# Side-chain variants of a minibinder against a RimI-like acetylase

A helix-borne tryptophan marks the site examined here, among aromatic residues, strand leucines and a stretch of charged helix. The target was the ribosomal protein S18 acetylase RimI-like enzyme from Micrococcaceae, and the binder was a 63-residue design with three helices and a C-terminal loop. All structures and outcomes were computed, and none was measured.

Target sequence: MNSPLMMRPPHAGEAARLARVHTTSWKQAYQGVLPDRFWDAEALTDRVRMWSEVIADQEHRSCARVAELNGNIIGVAMVADPRDDDVEAETELLLIYLLAEHYGSGAADALLTDLLGEASASLWVLKSNQRAQAFYRKHGFAPDGEEIDLGGGRSSSALAGICEIRMTRPSRAAEQEH

Starting binder: MIDLKELIKELKDTMNNPDATEEEIKEIKKKILEALEELKKTDKKAFWKLLVAYMFEGYSFNL

The two are predicted to dock like this:
Amino acid sequence: MNSPLMMRPPHAGEAARLARVHTTSWKQAYQGVLPDRFWDAEALTDRVRMWSEVIADQEHRSCARVAELNGNIIGVAMVADPRDDDVEAETELLLIYLLAEHYGSGAADALLTDLLGEASASLWVLKSNQRAQAFYRKHGFAPDGEEIDLGGGRSSSALAGICEIRMTRPSRAAEQEH
Amino acid sequence: MIDLKELIKELKDTMNNPDATEEEIKEIKKKILEALEELKKTDKKAFWKLLVAYMFEGYSFNL
Repeated sequence: MNSPLMMRPPHAGEAARLARVHTTSWKQAYQGVLPDRFWDAEALTDRVRMWSEVIADQEHRSCARVAELNGNIIGVAMVADPRDDDVEAETELLLIYLLAEHYGSGAADALLTDLLGEASASLWVLKSNQRAQAFYRKHGFAPDGEEIDLGGGRSSSALAGICEIRMTRPSRAAEQEH
Repeated sequence: MIDLKELIKELKDTMNNPDATEEEIKEIKKKILEALEELKKTDKKAFWKLLVAYMFEGYSFNL
């Protein structure tokens, strides 16, 4: 009676498992692009702390979803109020990550749909990550012209030349009001 | 008391500073974690604003 892909909020006690999925998926997606400190032991410890706080508060727990397959967490996504003052979106997709062996399975589509429904949304994505951008376009997002160089314009930064772009989508309820 | 905007600015400035030392990074993280502990008890809204800022300014998930 198990095997179907399931979307659910994270459970109490799952912080370490979420942190490992988060860290592994980051390494799979960004190795060779971001510095290795983003998936070292300290990064994992910080992610355990973060996910523990998310899980401990019902309101914020309700903003996160895990994708579970055969009792294993294979992906995670989370939304929040937009961080940017200049965006007209109801919510922001803060993160959506999937273990690479499950790319193309529909799990990321299900996570995004479950969290966003019909809502307008914004997100930031690496400019060089064409796979992720294609996925977001499939879900109605388009670049809105905003871009950030993560090195702050300093050529000596390990993050110099690594850029994010913002993508936004309108509310689908507004699209149906013709 | 806790100046949320100043802490977030310090975090962002440190994490984006190519000359920041490991010790400077540890120090701002310690400040943030101490502030989070206090805000969790006193100002839940500020707690979440700071937690989200920590999540992205120090460990950007969409870098």

Mutations were always made in the binder. Each trial was built on and compared with the best design so far, called the reference.

## 1. Phe61Thr + Asn62Lys

In the binder's terminal loop, Phe61 touched target Trp26 and hydrogen-bonded through its backbone to Tyr97, while Asn62 bonded to the target backbone at Leu94 and Trp124. Replacing both left the ranking essentially unchanged. Thr61 and Lys62 only grazed the target, suggesting that the original contacts were dispensable here.

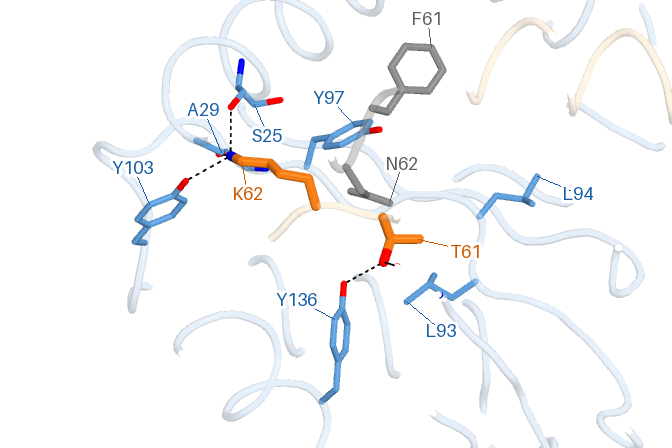
Phe61Thr + Asn62Lys near target Leu94, Tyr97 and Trp124, with the old binder overlaid on the new pose (old side chains gray, new orange, target residues blue). Each close-up shows one of several predicted models, with close polar atoms joined by dashes; the discussion ignores those that don't recur across predictions.

## 2. Lys40Ala

Lys40, on binder helix 2, formed a salt bridge with target Glu53. With alanine there, predicted affinity decreased. Ala40 made no lasting contact, so the lost charge pair was the likely cause.

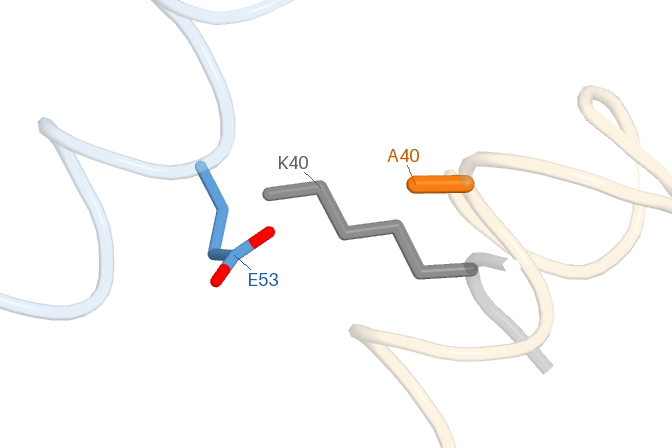
Lys40Ala beside target Glu53.

## 3. Leu33Arg + Trp48Phe

Binder Leu33 (helix 2) rested against target Arg49, and Trp48 (helix 3) against target Val54, His60 and Met78. The double mutant ranked lower. Arg33 paired with target Glu42 and Asp46 but lay near the positive Arg49, while Phe48 kept the tryptophan's partners. Either repulsion or the smaller ring may have been responsible.

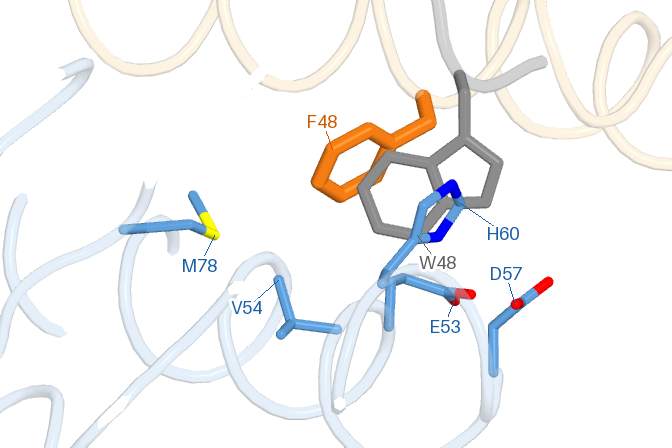
Trp48Phe among target Val54, His60 and Met78.

## 4. Met15Gln

Met15, on binder helix 1, only brushed target Arg37. Computed binding held steady with glutamine. Gln15 lay against Arg37 and made a backbone hydrogen bond to it, evidently for little net benefit.

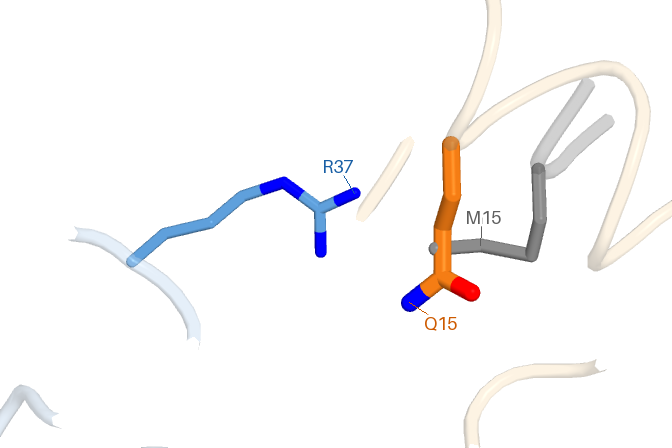
Met15Gln next to target Arg37.

## 5. Tyr59Arg + Phe61Gln

In the binder's loop, Tyr59 skimmed target Trp26, Phe38 and Asp46, and Phe61 contacted target Trp26 and Tyr97. The variant ranked about level with the reference. Arg59 scarcely reached target Glu164, while Gln61 hydrogen-bonded to the target backbone from Leu93 to Leu95, perhaps offsetting the lost ring.

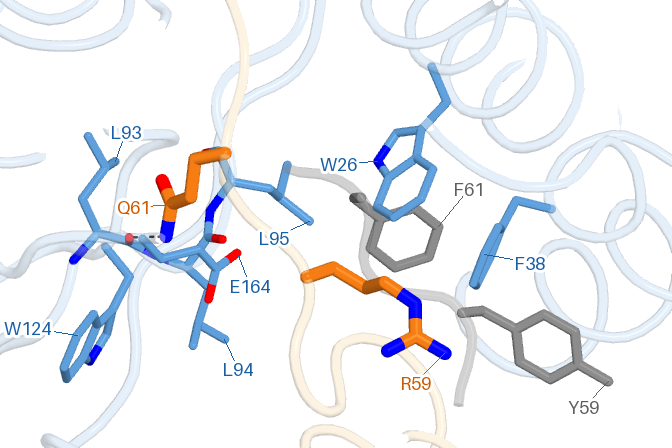
Tyr59Arg + Phe61Gln near target Trp26, Leu94 and Glu164, with the old binder overlaid on the new pose.

## 6. Asn62Pro

Binder Asn62 hydrogen-bonded to the target backbone at Leu94 and Trp124. Proline made no appreciable difference to predicted affinity. It kept only glancing contacts, again suggesting that these bonds contributed little.

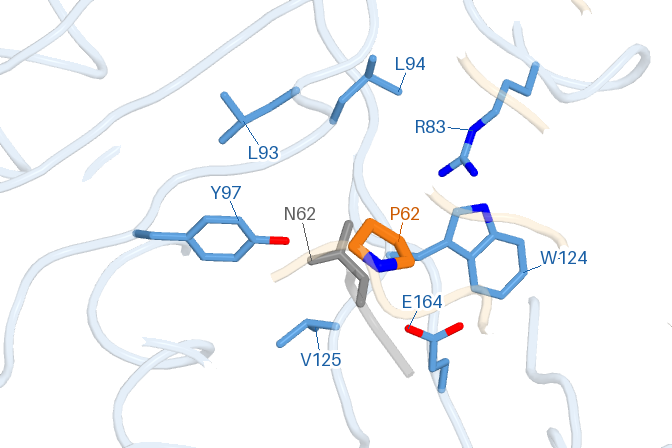
Asn62Pro near target Leu94, Trp124 and Val125.

## 7. Glu57Tyr

Glu57, just past binder helix 3, had no persistent partner on the target. The tyrosine variant outperformed the reference in silico and replaced it. Tyr57 lay against target Phe38, Ala43 and Asp46 and hydrogen-bonded to Asp46. Elsewhere, binder Met15 gained contact with target Phe38, and binder Ile25 with target Arg37. A neutral ring with a hydroxyl probably suited this partly aromatic, partly acidic patch better than a carboxylate did.

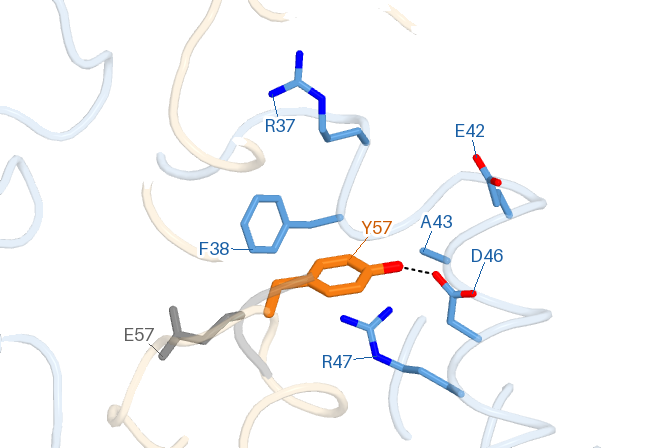
Glu57Tyr near target Phe38, Ala43 and Asp46, with the old binder overlaid on the new pose.

## 8. Met15Trp

Binder Met15 now nestled against target Arg37 and Phe38, with a backbone hydrogen bond to Arg37. Tryptophan was predicted to diminish binding. It kept that bond and the Phe38 contact, but binder Tyr57 no longer rested on target Ala43 and Asp46. The bulky indole may have disturbed the tyrosine's fit.

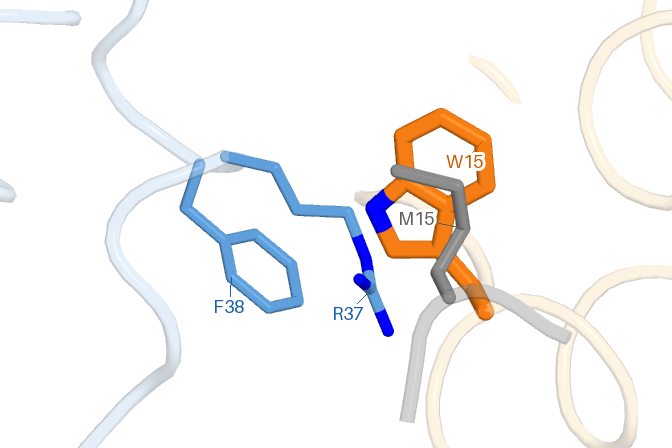
Met15Trp beside target Arg37 and Phe38.

## 9. Asn62Leu

In this reference, binder Asn62 hydrogen-bonded with target Tyr30, Leu93, Ile96 and Trp124 and touched Leu95. The leucine variant ranked about the same. Only the backbone bond to Tyr30 survived, so the contacts did not explain the tolerance.

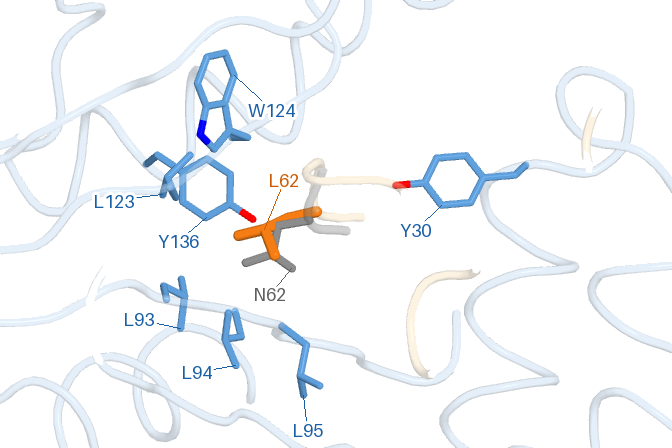
Asn62Leu among target Tyr30, Leu93, Leu95 and Trp124.

## 10. Asn62Phe

The same binder asparagine, bonded largely to the target's strand backbone, was changed to phenylalanine. Predicted affinity stayed level. Phe62 leaned on target Leu94 and Leu95, possibly trading polar contacts for nonpolar ones.

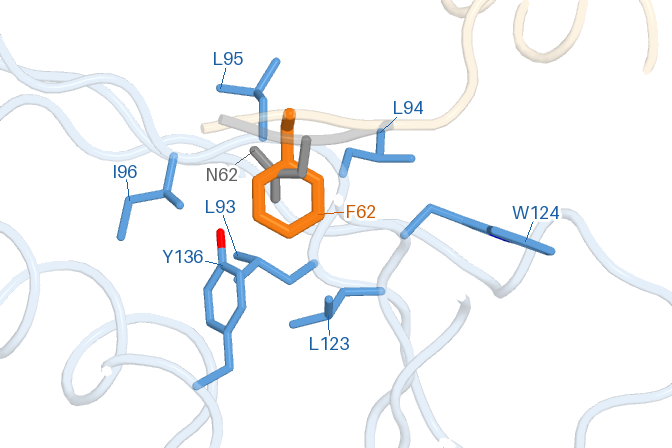
Asn62Phe near target Leu94 and Leu95.

## 11. Leu51Pro + Phe61Val

Leu51, within binder helix 3, contacted target Met50 and Glu53, while binder Phe61 lay among target residues including Tyr30, Trp124 and Leu150. Computed binding went down sharply. The variant could not be placed reliably on the target, leaving its contacts unknown. Proline lacks a backbone amide hydrogen and plausibly disrupted the helix, although its effect was not separated from that of Val61.

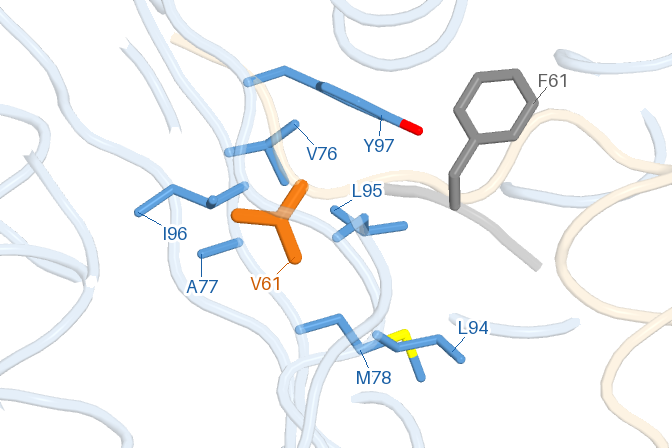
Phe61Val near target Leu94, Leu95 and Tyr97, with the variant overlaid on the earlier design's pose.

## 12. Phe56Met

Phe56, at the end of binder helix 3, touched target Trp26, Leu94 and Leu95. Methionine left the ranking much as it was and was not retained. It reached the same residues, suggesting that a flexible nonpolar chain could stand in for the ring.

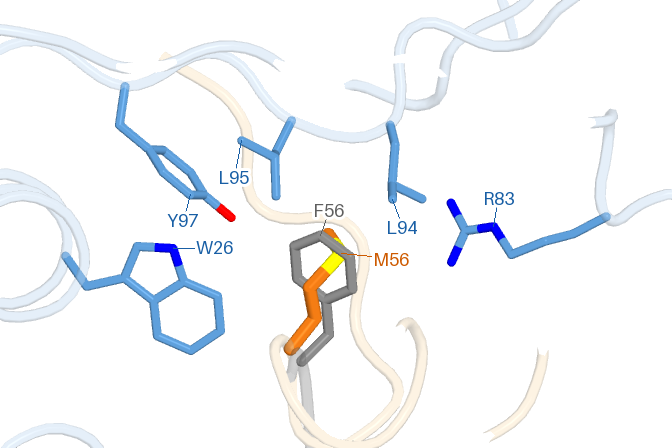
Phe56Met among target Trp26, Leu94 and Leu95.

## 13. Met15Gln

This mutation recurred with Tyr57 present and binder Met15 lying against target Arg37 and Phe38. The variant ranked far lower. Gln15 kept only the backbone bond to Arg37, binder Tyr57 lost its packing against target Ala43 and Asp46, and binder Lys29 lost its salt bridge to target Glu42. The contrast with trial 4 suggested that methionine mattered once it shared Phe38 with the tyrosine.

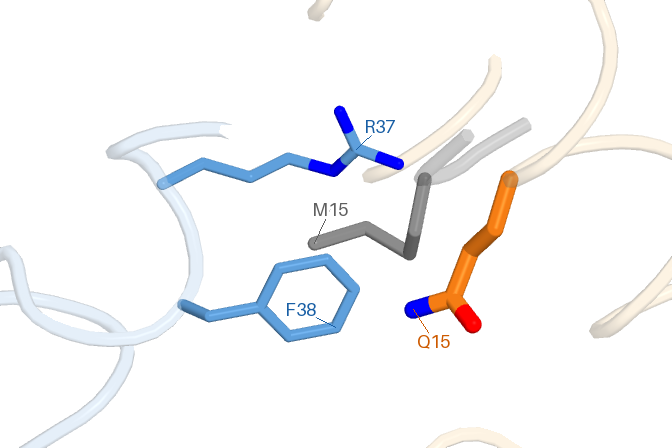
Met15Gln beside target Arg37 and Phe38.

## 14. Tyr59Leu

Tyr59, in the binder's loop, contacted target Phe38, Leu150 and Leu159. Predicted affinity increased with leucine, and this variant became the reference. Leu59 settled against target Trp26, Leu34 and Phe38, a hydrophobic cluster that probably accommodated a compact aliphatic group better than a phenol.

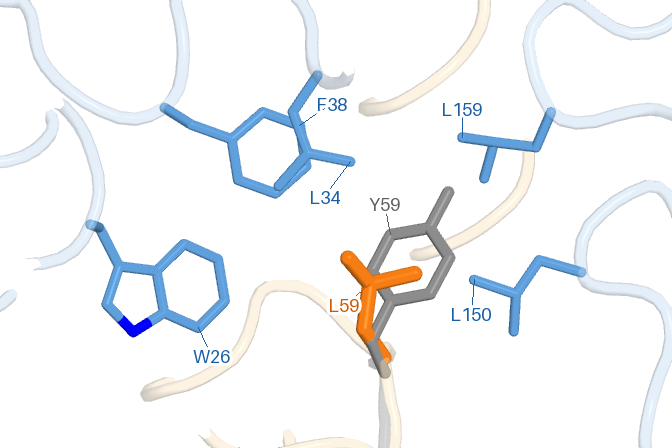
Tyr59Leu with target Trp26, Leu34, Phe38, Leu150 and Leu159.

## 15. Tyr57Glu

Binder Tyr57, which covered target Phe38, Ala43 and Asp46, was returned to glutamate. The variant underperformed in silico by a wide margin. Glu57 still touched Phe38 but placed a negative charge near Asp46, and binder Met15 lost contact with Phe38. Repulsion probably compounded the loss of the ring and its hydrogen bond.

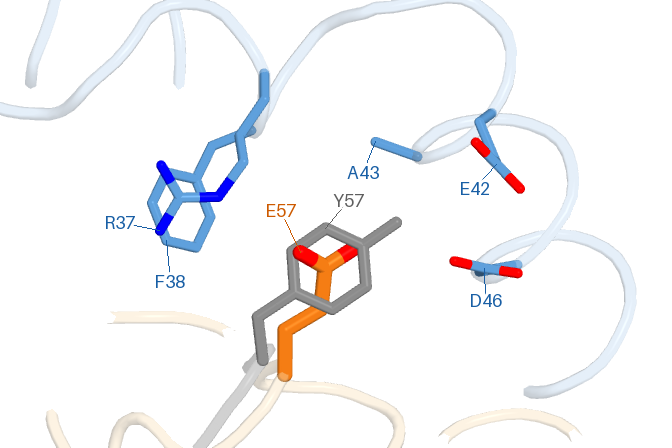
Tyr57Glu near target Phe38, Ala43 and Asp46.

## 16. Tyr57Asn

Asparagine next replaced the same tyrosine on the target's Phe38, Ala43 and Asp46 patch. Computed binding went down. Asn57 reached only Phe38, which binder Met15 again ceased to touch. The milder penalty than with glutamate suggested that both size and charge mattered here.

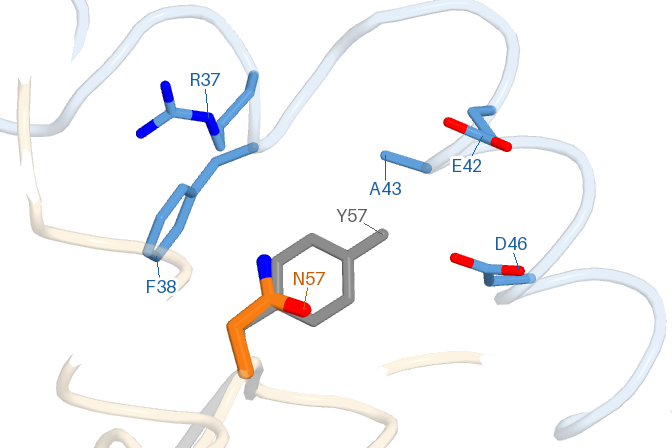
Tyr57Asn near target Phe38, Ala43 and Asp46.

## 17. Lys44Arg + Phe56Met

On binder helix 3, Lys44 just reached target Asp57, and Phe56 contacted target Trp26, Leu94 and Leu95. Together, the mutations were predicted to boost binding, and both were carried forward. Arg44 formed salt bridges with target Asp57 and Glu59, while Met56 rested on target Trp26. The new charge pairs, the more flexible methionine or both could have contributed.

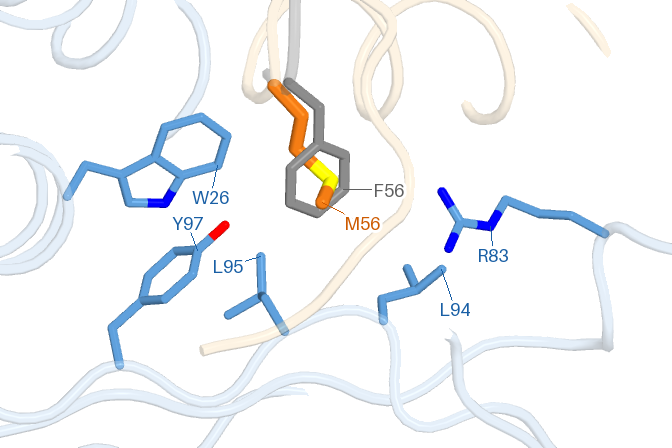
Phe56Met with target Trp26, Leu94 and Leu95.

## 18. Arg44Lys

Binder Arg44, paired with target Asp57 and Glu59, was returned to lysine. The ranking hardly moved, and the reference kept arginine. Lys44 had no stable contact, so the salt bridges seemed unlikely to explain the preceding gain alone. Met56 may have helped once Leu59 was present, although it had been neutral in trial 12.

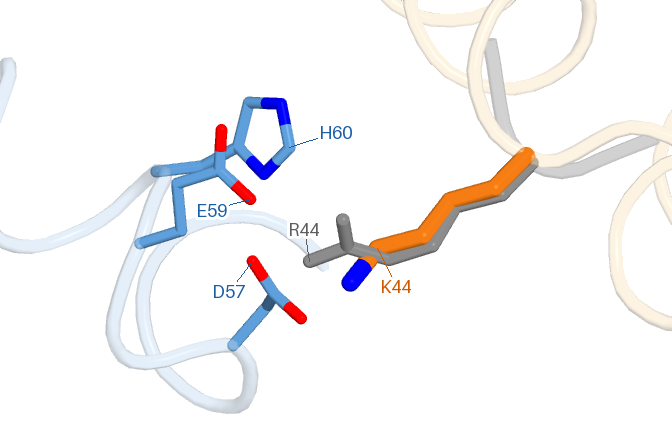
Arg44Lys near target Asp57, Glu59 and His60.

## The final design and what the predictions favored

The best design came from trial 17. It carried Lys44Arg + Phe56Met + Glu57Tyr + Tyr59Leu, ranked far higher than the start and had a confidently predicted interface.

Final binder: MIDLKELIKELKDTMNNPDATEEEIKEIKKKILEALEELKKTDRKAFWKLLVAYMMYGLSFNL

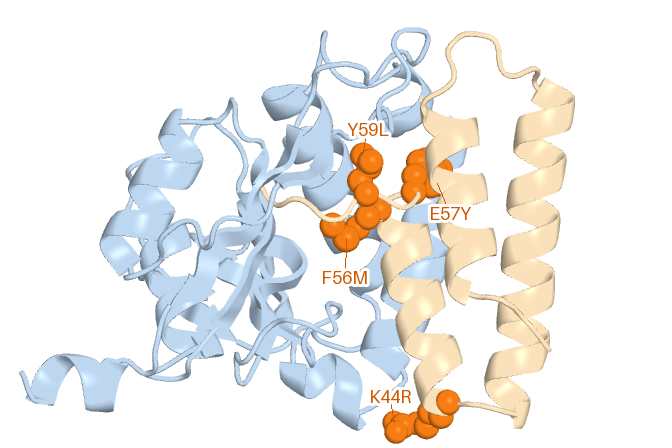
The final complex, with the target pale blue, the binder pale orange and the side chains that differ from the start as orange spheres.

The predictions favored a group of binder side chains around target Phe38: a tyrosine at 57 that also hydrogen-bonded to target Asp46, a flexible nonpolar methionine at 15, and a compact leucine at 59 extending to target Trp26. They also favored a positive charge at binder position 40, opposite target Glu53. An intact helix 3 presented Trp48, Leu51 and a nonpolar residue at 56, with either arginine or lysine at 44. Binder position 62 accepted varied side chains despite its modelled hydrogen bonds, as did 61 in the starting design.

The binder changes to avoid, by these predictions, were an acidic or small polar residue at 57, glutamine or tryptophan at 15 alongside Tyr57, and loss of the charge at 40. Leu33Arg + Trp48Phe was disfavored as a pair, and Leu51Pro + Phe61Val, which put a proline inside helix 3, strongly so.